The target is a YhcH/YjgK/YiaL family protein from Escherichia coli.

Target sequence: MFTSKLNEINKFKFIDRDLLAIIDFSRKLIINCQDTGKYDINEDAFIIIADDYTDAPDKKKWEVHEQYIDIQILLSGREYIGFTNSSMVVEENYLNEKDIAFGSIQSNENILLLEPGELAIFYPGEPHRPLCSKGKRELVKKAIVKVHKRVLDK

Starting nanobody, numbered sequentially along the chain: QVQLVESGGGLVQAGDSLRVSCAGSGFSINIYAMGWFRQAPGKEREFVASISYDGSTKYADSVRGRFTISRDNAESMMYLQMNSLKPEDTAVYYCAASRRLIIVRLRRSEVAYWGQGTQVTVSS

Modelled complex:
Amino acid sequence: MFTSKLNEINKFKFIDRDLLAIIDFSRKLIINCQDTGKYDINEDAFIIIADDYTDAPDKKKWEVHEQYIDIQILLSGREYIGFTNSSMVVEENYLNEKDIAFGSIQSNENILLLEPGELAIFYPGEPHRPLCSKGKRELVKKAIVKVHKRVLDK
Amino acid sequence: QVQLVESGGGLVQAGDSLRVSCAGSGFSINIYAMGWFRQAPGKEREFVASISYDGSTKYADSVRGRFTISRDNAESMMYLQMNSLKPEDTAVYYCAASRRLIIVRLRRSEVAYWGQGTQVTVSS
């Protein structure tokens, strides 16, 4: 898991150059258009711009991906995302169909607060629980950039 | 679904200039590392020029200083401006795109998408 301001991420030279290029392309797309929808970037990457509601953490599912790097960018509102270094116990497996599984964790969880203009990167195998609130449900606008892990194969 | 279509080839005289173009479609081709290759009769397809997503360029030694690669991201177009043309520049010119985004030079083995080619003929 990695987190940064979207406009400051390019200074981190340890991040894969093609991944940084995809994030920069996504930033430019978001500046020009925030309409909800799915936008293809190339055959390895796409972006989903969505409105959604946060809710209490116990109403949100833990999820994991196997093929795509999951980049969560908050555009407006306030979002808490659960994350953990522990493995997820898979309860609902759609990895073959949709590259997603849902489940539960049995140990330590951590909570990330995203503010507008911030991002978090979740790599394949990293459990996360997005769209959490602390108290009241909130409307958020977010961009989710999906990047196939083969981009990292050099 | 990426499609690349070259245009602007033709017959010119030595010393002339010519601009070839590559139109891209399918999705945002302006993110790709792209380039031009050429193939003269009886020869292997060789690198001419490339441009990365960040705008950095690389040229084959045989064309450096005479050719300029550029890209119009708004129109999904890539260009090769060819000045001071020589008979040795006679070839089919191919537009190329890689799945890579940031490169030093586009290698032929890294090309994922080819155009159909446009003929450039330089007479003496």

All structures and binding effects described here are computed, and would need experiments to confirm them.

The first variant combines R100W and L101N in the binder's CDR3. R100 forms a salt bridge with target D18 and lies against K154, while L101 packs on target D18, A21 and I22 and hydrogen-bonds to D18 through its backbone. The predicted effect is strongly negative, and no reliable binding pose emerges. The pair removes both a charge partner and a hydrophobic contact from one target helix, and either loss could be responsible.

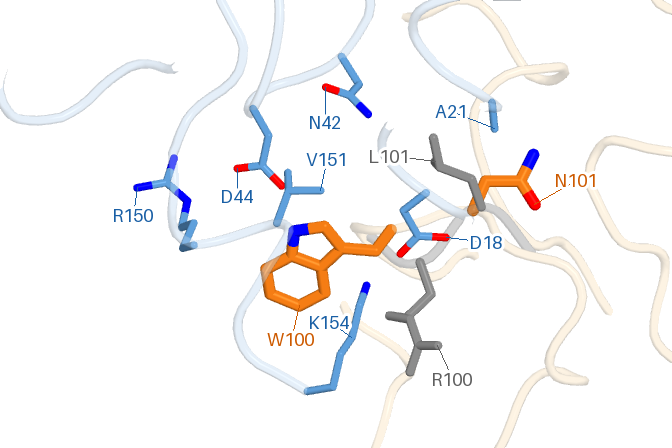
R100W and L101N overlaid on the earlier pose near target D18, A21 and K154, with old side chains gray, new ones orange and target residues blue. Each close-up shows one of several predicted models, with close polar atoms joined by dashes; the description keeps to bonds found in a majority of the models.

In CDR1, Y32H replaces a tyrosine that rests on target N42. This variant is expected to be a stronger binder and becomes the current lead. The histidine only grazes N42, but binder S28 now reaches that residue, and binder F27 loses contact with target E43. The smaller ring may let the loop settle differently, though the contacts give no clear explanation.

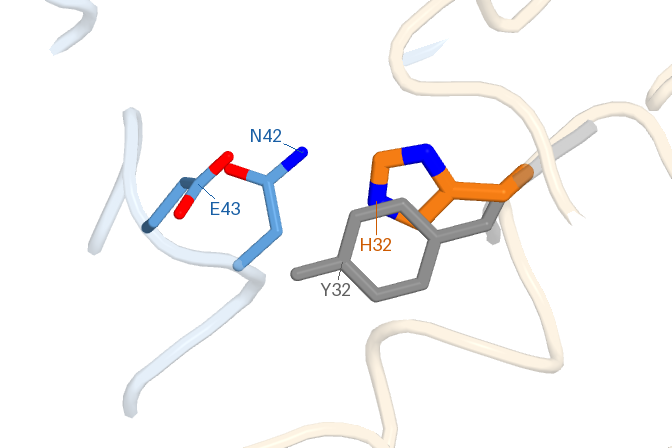
Y32H beside target N42 and E43.

Y53F removes a single hydroxyl from CDR2. Y53 lies across target A21, D24 and F25, making hydrogen bonds to D24 and the backbone of F25. A much weaker binder is expected, and the complex cannot be modelled with confidence. Phenylalanine keeps the ring but cannot make those bonds, which suggests that the hydroxyl helps fix the binder on the helix.

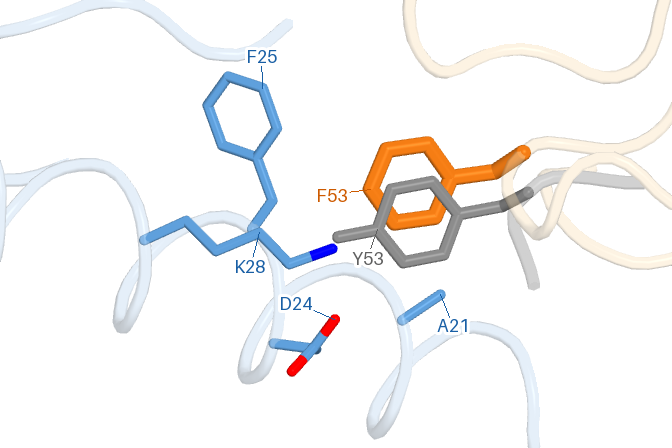
Y53F with target A21, D24, F25 and K28.

Y53V and L101H together alter two residues that meet the helix around target A21. The predicted effect is large and negative, leaving the binding mode uncertain. Valine has neither tyrosine's reach nor its hydroxyl, and histidine brings polarity to the nonpolar A21 and I22, so both may contribute.

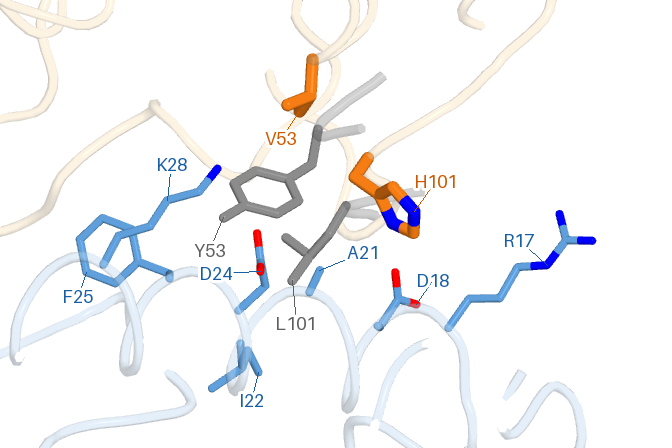
Y53V and L101H among target D18, A21, I22, D24 and F25.

The next variant carries R100T and I102M. R100 pairs with target D18, and I102 packs against target R17 and A21 while its backbone bonds to D18. It is expected to bind far more weakly, with no dependable pose. Threonine cannot replace the salt bridge, and that loss may mask whatever the more flexible methionine does.

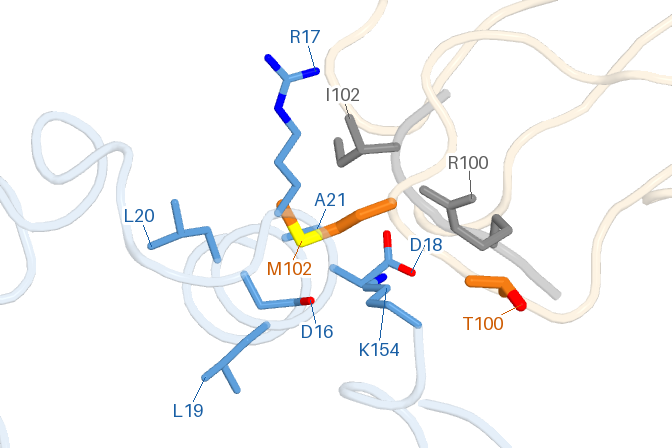
R100T and I102M overlaid on the earlier pose near target R17, D18, A21 and K154.

S28T adds a methyl group to the serine touching target N42, and I102G strips away the side chain lying on R17 and A21. Their predicted effect is sharply negative, and the binder's placement becomes unreliable. Glycine gives up packing and may loosen a backbone that bonds to D18, although its share is not isolated.

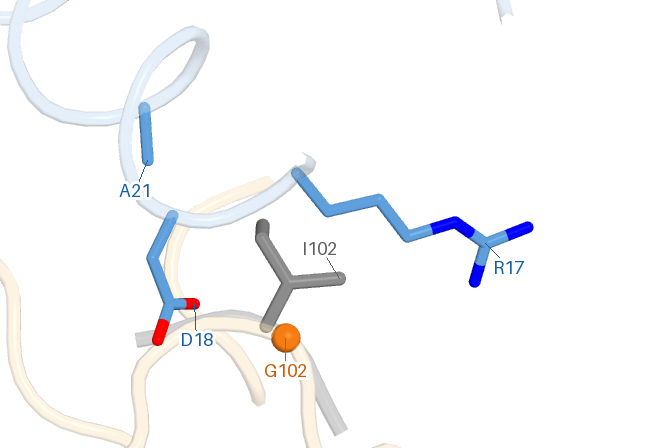
I102G overlaid on the earlier pose at target R17, D18 and A21.

Y53R puts a positive charge in place of the tyrosine bonded to target D24 and F25. The variant is expected to be a much weaker binder and yields no trustworthy complex. Arginine could in principle pair with D24, but the site appears to need a rigid ring with a precisely placed hydroxyl.

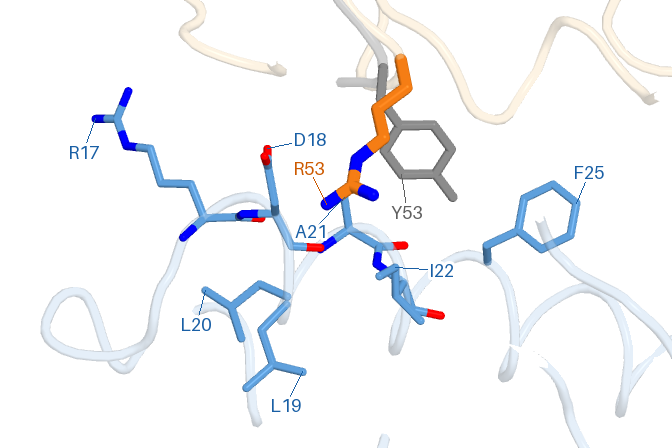
Y53R overlaid on the earlier pose near target A21, I22 and F25.

R99H changes the CDR3 arginine that forms a salt bridge with target E43, and L101K changes the leucine on A21 and I22. The predicted effect is heavily negative, with the pose unresolved. Histidine is short and mostly neutral, while lysine would put charge against a nonpolar patch, so either may be costly.

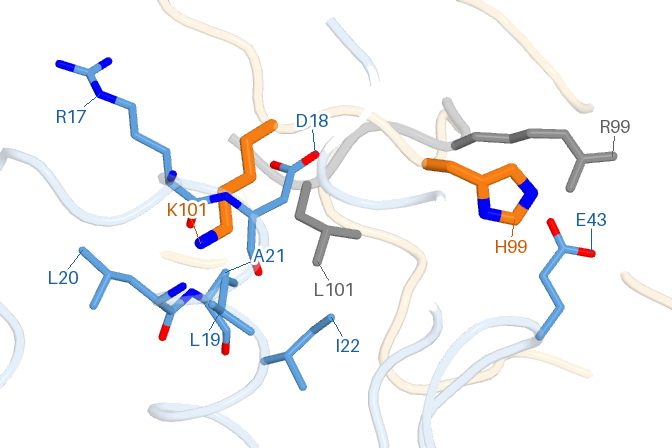
R99H and L101K overlaid on the earlier pose near target A21, I22 and E43.

R99K and I102L preserve the positive charge facing target E43 and the hydrophobic bulk facing R17 and A21. A far weaker binder is expected, again without a credible pose. Arginine's forked head or isoleucine's branching may matter beyond charge and size, but the pair cannot show which.

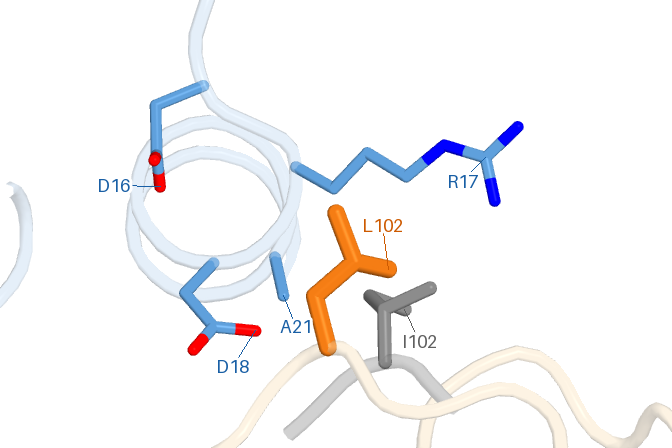
I102L overlaid on the earlier pose beside target R17, D18 and A21.

H32L replaces the histidine brushing target N42, and Y53E replaces the tyrosine on A21, D24 and F25. The predicted effect is very negative, and no convincing pose is found. Glutamate would lose the ring and bring like charge toward D24, a plausible cause that leaves the leucine's role unknown.

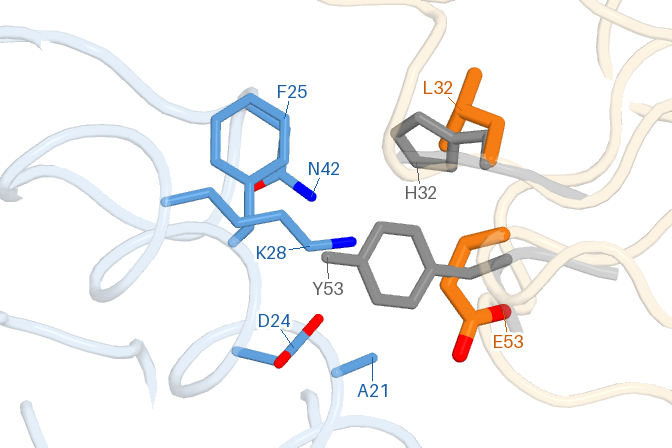
H32L and Y53E overlaid on the earlier pose near target D24, F25 and N42.

I31G removes a CDR1 side chain that packs on target I22 and F25, while L101I reshapes the one on D18, A21 and I22. This variant is expected to be a much weaker binder. G31 makes a backbone hydrogen bond to N42, and I101 keeps its backbone bond to D18 but packs only on A21 and I22. Binder N30 reaches F25, binder D54 pairs with R17, and binder S28 leaves N42. The new contacts apparently cannot make up for the lost packing.

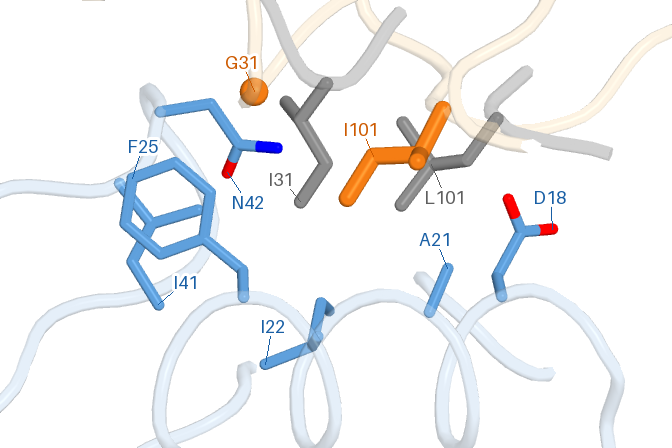
I31G and L101I with target D18, A21, I22, F25 and N42.

R99Y and R100W exchange the arginines paired with target E43 and D18 for aromatic residues. The predicted effect is severely negative, and the complex is poorly defined. Neutral rings probably cannot stand in for two salt bridges.

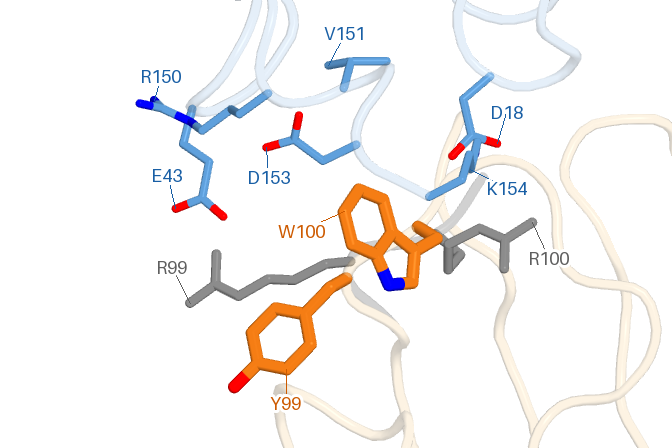
R99Y and R100W overlaid on the earlier pose near target D18, E43 and K154.

R100N alone changes the arginine that bridges to target D18 and sits near the like-charged K154. A much weaker binder is expected, with no reliable pose. Any relief of repulsion from K154 seems to be outweighed by losing the salt bridge, a loss shared by every substitution tried here.

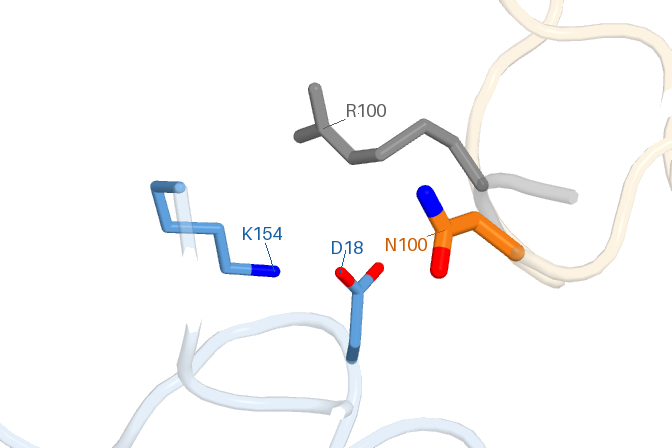
R100N with target D18 and K154.

Back in CDR1, F27T and S28T replace a phenylalanine that now only skims target D40 and I41 and a serine that packs on N42. The predicted effect is positive, and this variant becomes the current lead. T27 packs on target F25 and hydrogen-bonds to the backbone of I41, whereas T28 has no lasting contact. A small hydroxyl-bearing residue may suit this strand better than a loosely held ring, though the two substitutions share the result.

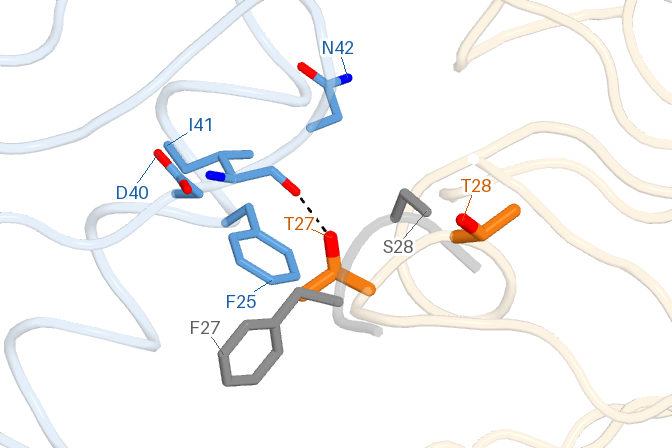
F27T and S28T near target F25, D40, I41 and N42.

R99Q neutralizes the residue paired with target E43. The variant is expected to be a weaker binder. Glutamine makes only marginal contact with E43, suggesting that polarity alone cannot replace arginine's charge and reach.

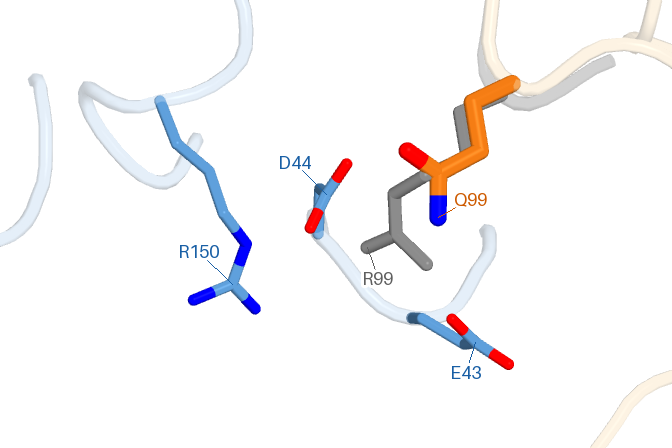
R99Q facing target E43, D44 and R150.

T27F and H32Y restore two starting residues. In the current lead, T27 contacts target F25 and the I41 backbone, and H32 both packs on and hydrogen-bonds to N42. The predicted effect is strongly negative. F27 lies on N42 and E43, Y32 on N42, and binder T28 on F25, but both hydrogen bonds are gone. This supports a preference for smaller polar residues along the strand.

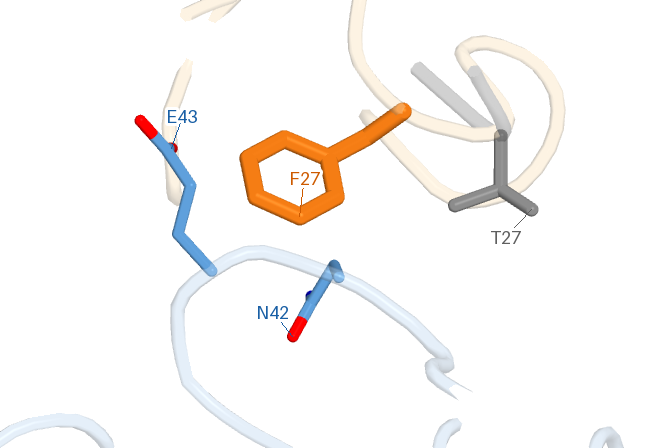
T27F beside target N42 and E43, with the earlier binder overlaid on the new pose.

H32N changes the histidine bonded to target N42, and Y113H changes the CDR3 tyrosine bonded to E43. A stronger binder is expected, and both substitutions pass into the current lead. Each new residue keeps its hydrogen bond, H113 adds packing on E43, and binder framework residue V2 also reaches E43. The shorter side chains may allow a closer approach, although neither can be credited alone.

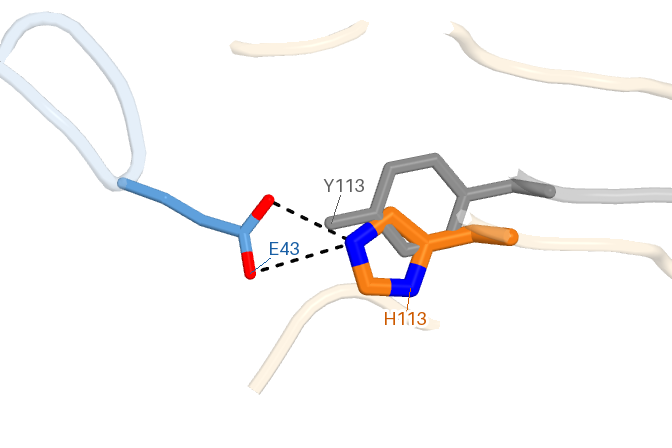
Y113H next to target E43.

N32S shortens the residue bonded to target N42, and Y53F removes the hydroxyl bonded to D24 and F25. The predicted effect is large and negative, with no well-supported pose. Y53F had a similar outcome by itself, so little can be inferred about serine.

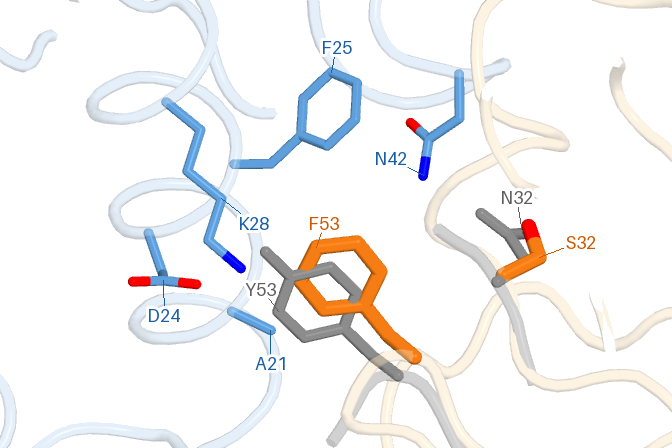
N32S and Y53F overlaid on the earlier pose near target D24, F25 and N42.

The best design carries F27T, S28T, Y32N and Y113H. It is expected to be a much stronger binder than the starting nanobody, and its interface is modelled with confidence.

Final sequence: QVQLVESGGGLVQAGDSLRVSCAGSGTTININAMGWFRQAPGKEREFVASISYDGSTKYADSVRGRFTISRDNAESMMYLQMNSLKPEDTAVYYCAASRRLIIVRLRRSEVAHWGQGTQVTVSS

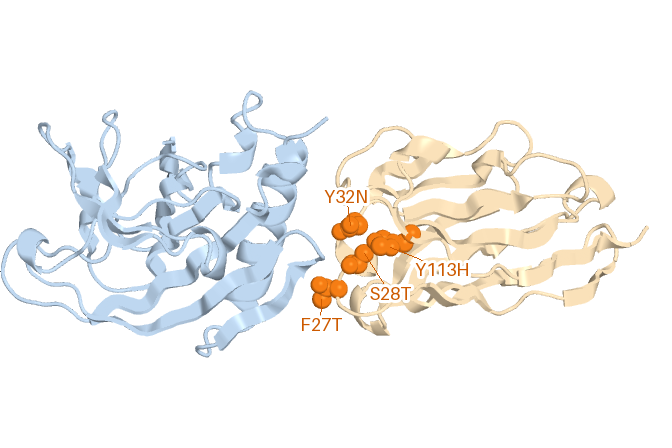
The final complex, with the target pale blue, the binder pale orange and side chains that differ from the start as orange spheres.

Against the target helix from R17 to F25, the predictions favor keeping binder Y53, with both ring and hydroxyl, and R100, with its salt bridge to D18. Binder I31, L101 and I102 supply hydrophobic packing, and the last two also bond to D18 through their backbones. These three are best retained, though they were changed only in pairs with other substitutions. Binder R99 suits the acidic loop, pairing with both E43 and D44 in the final model, and binder D54 pairs with target R17.

Along target I41 to E43, the predictions favor compact hydrogen-bonding side chains: threonine at binder position 27, asparagine at 32 and histidine at 113. They argue against phenylalanine and tyrosine at 27 and 32, against neutralizing R99 or R100, and against replacing Y53, even with phenylalanine.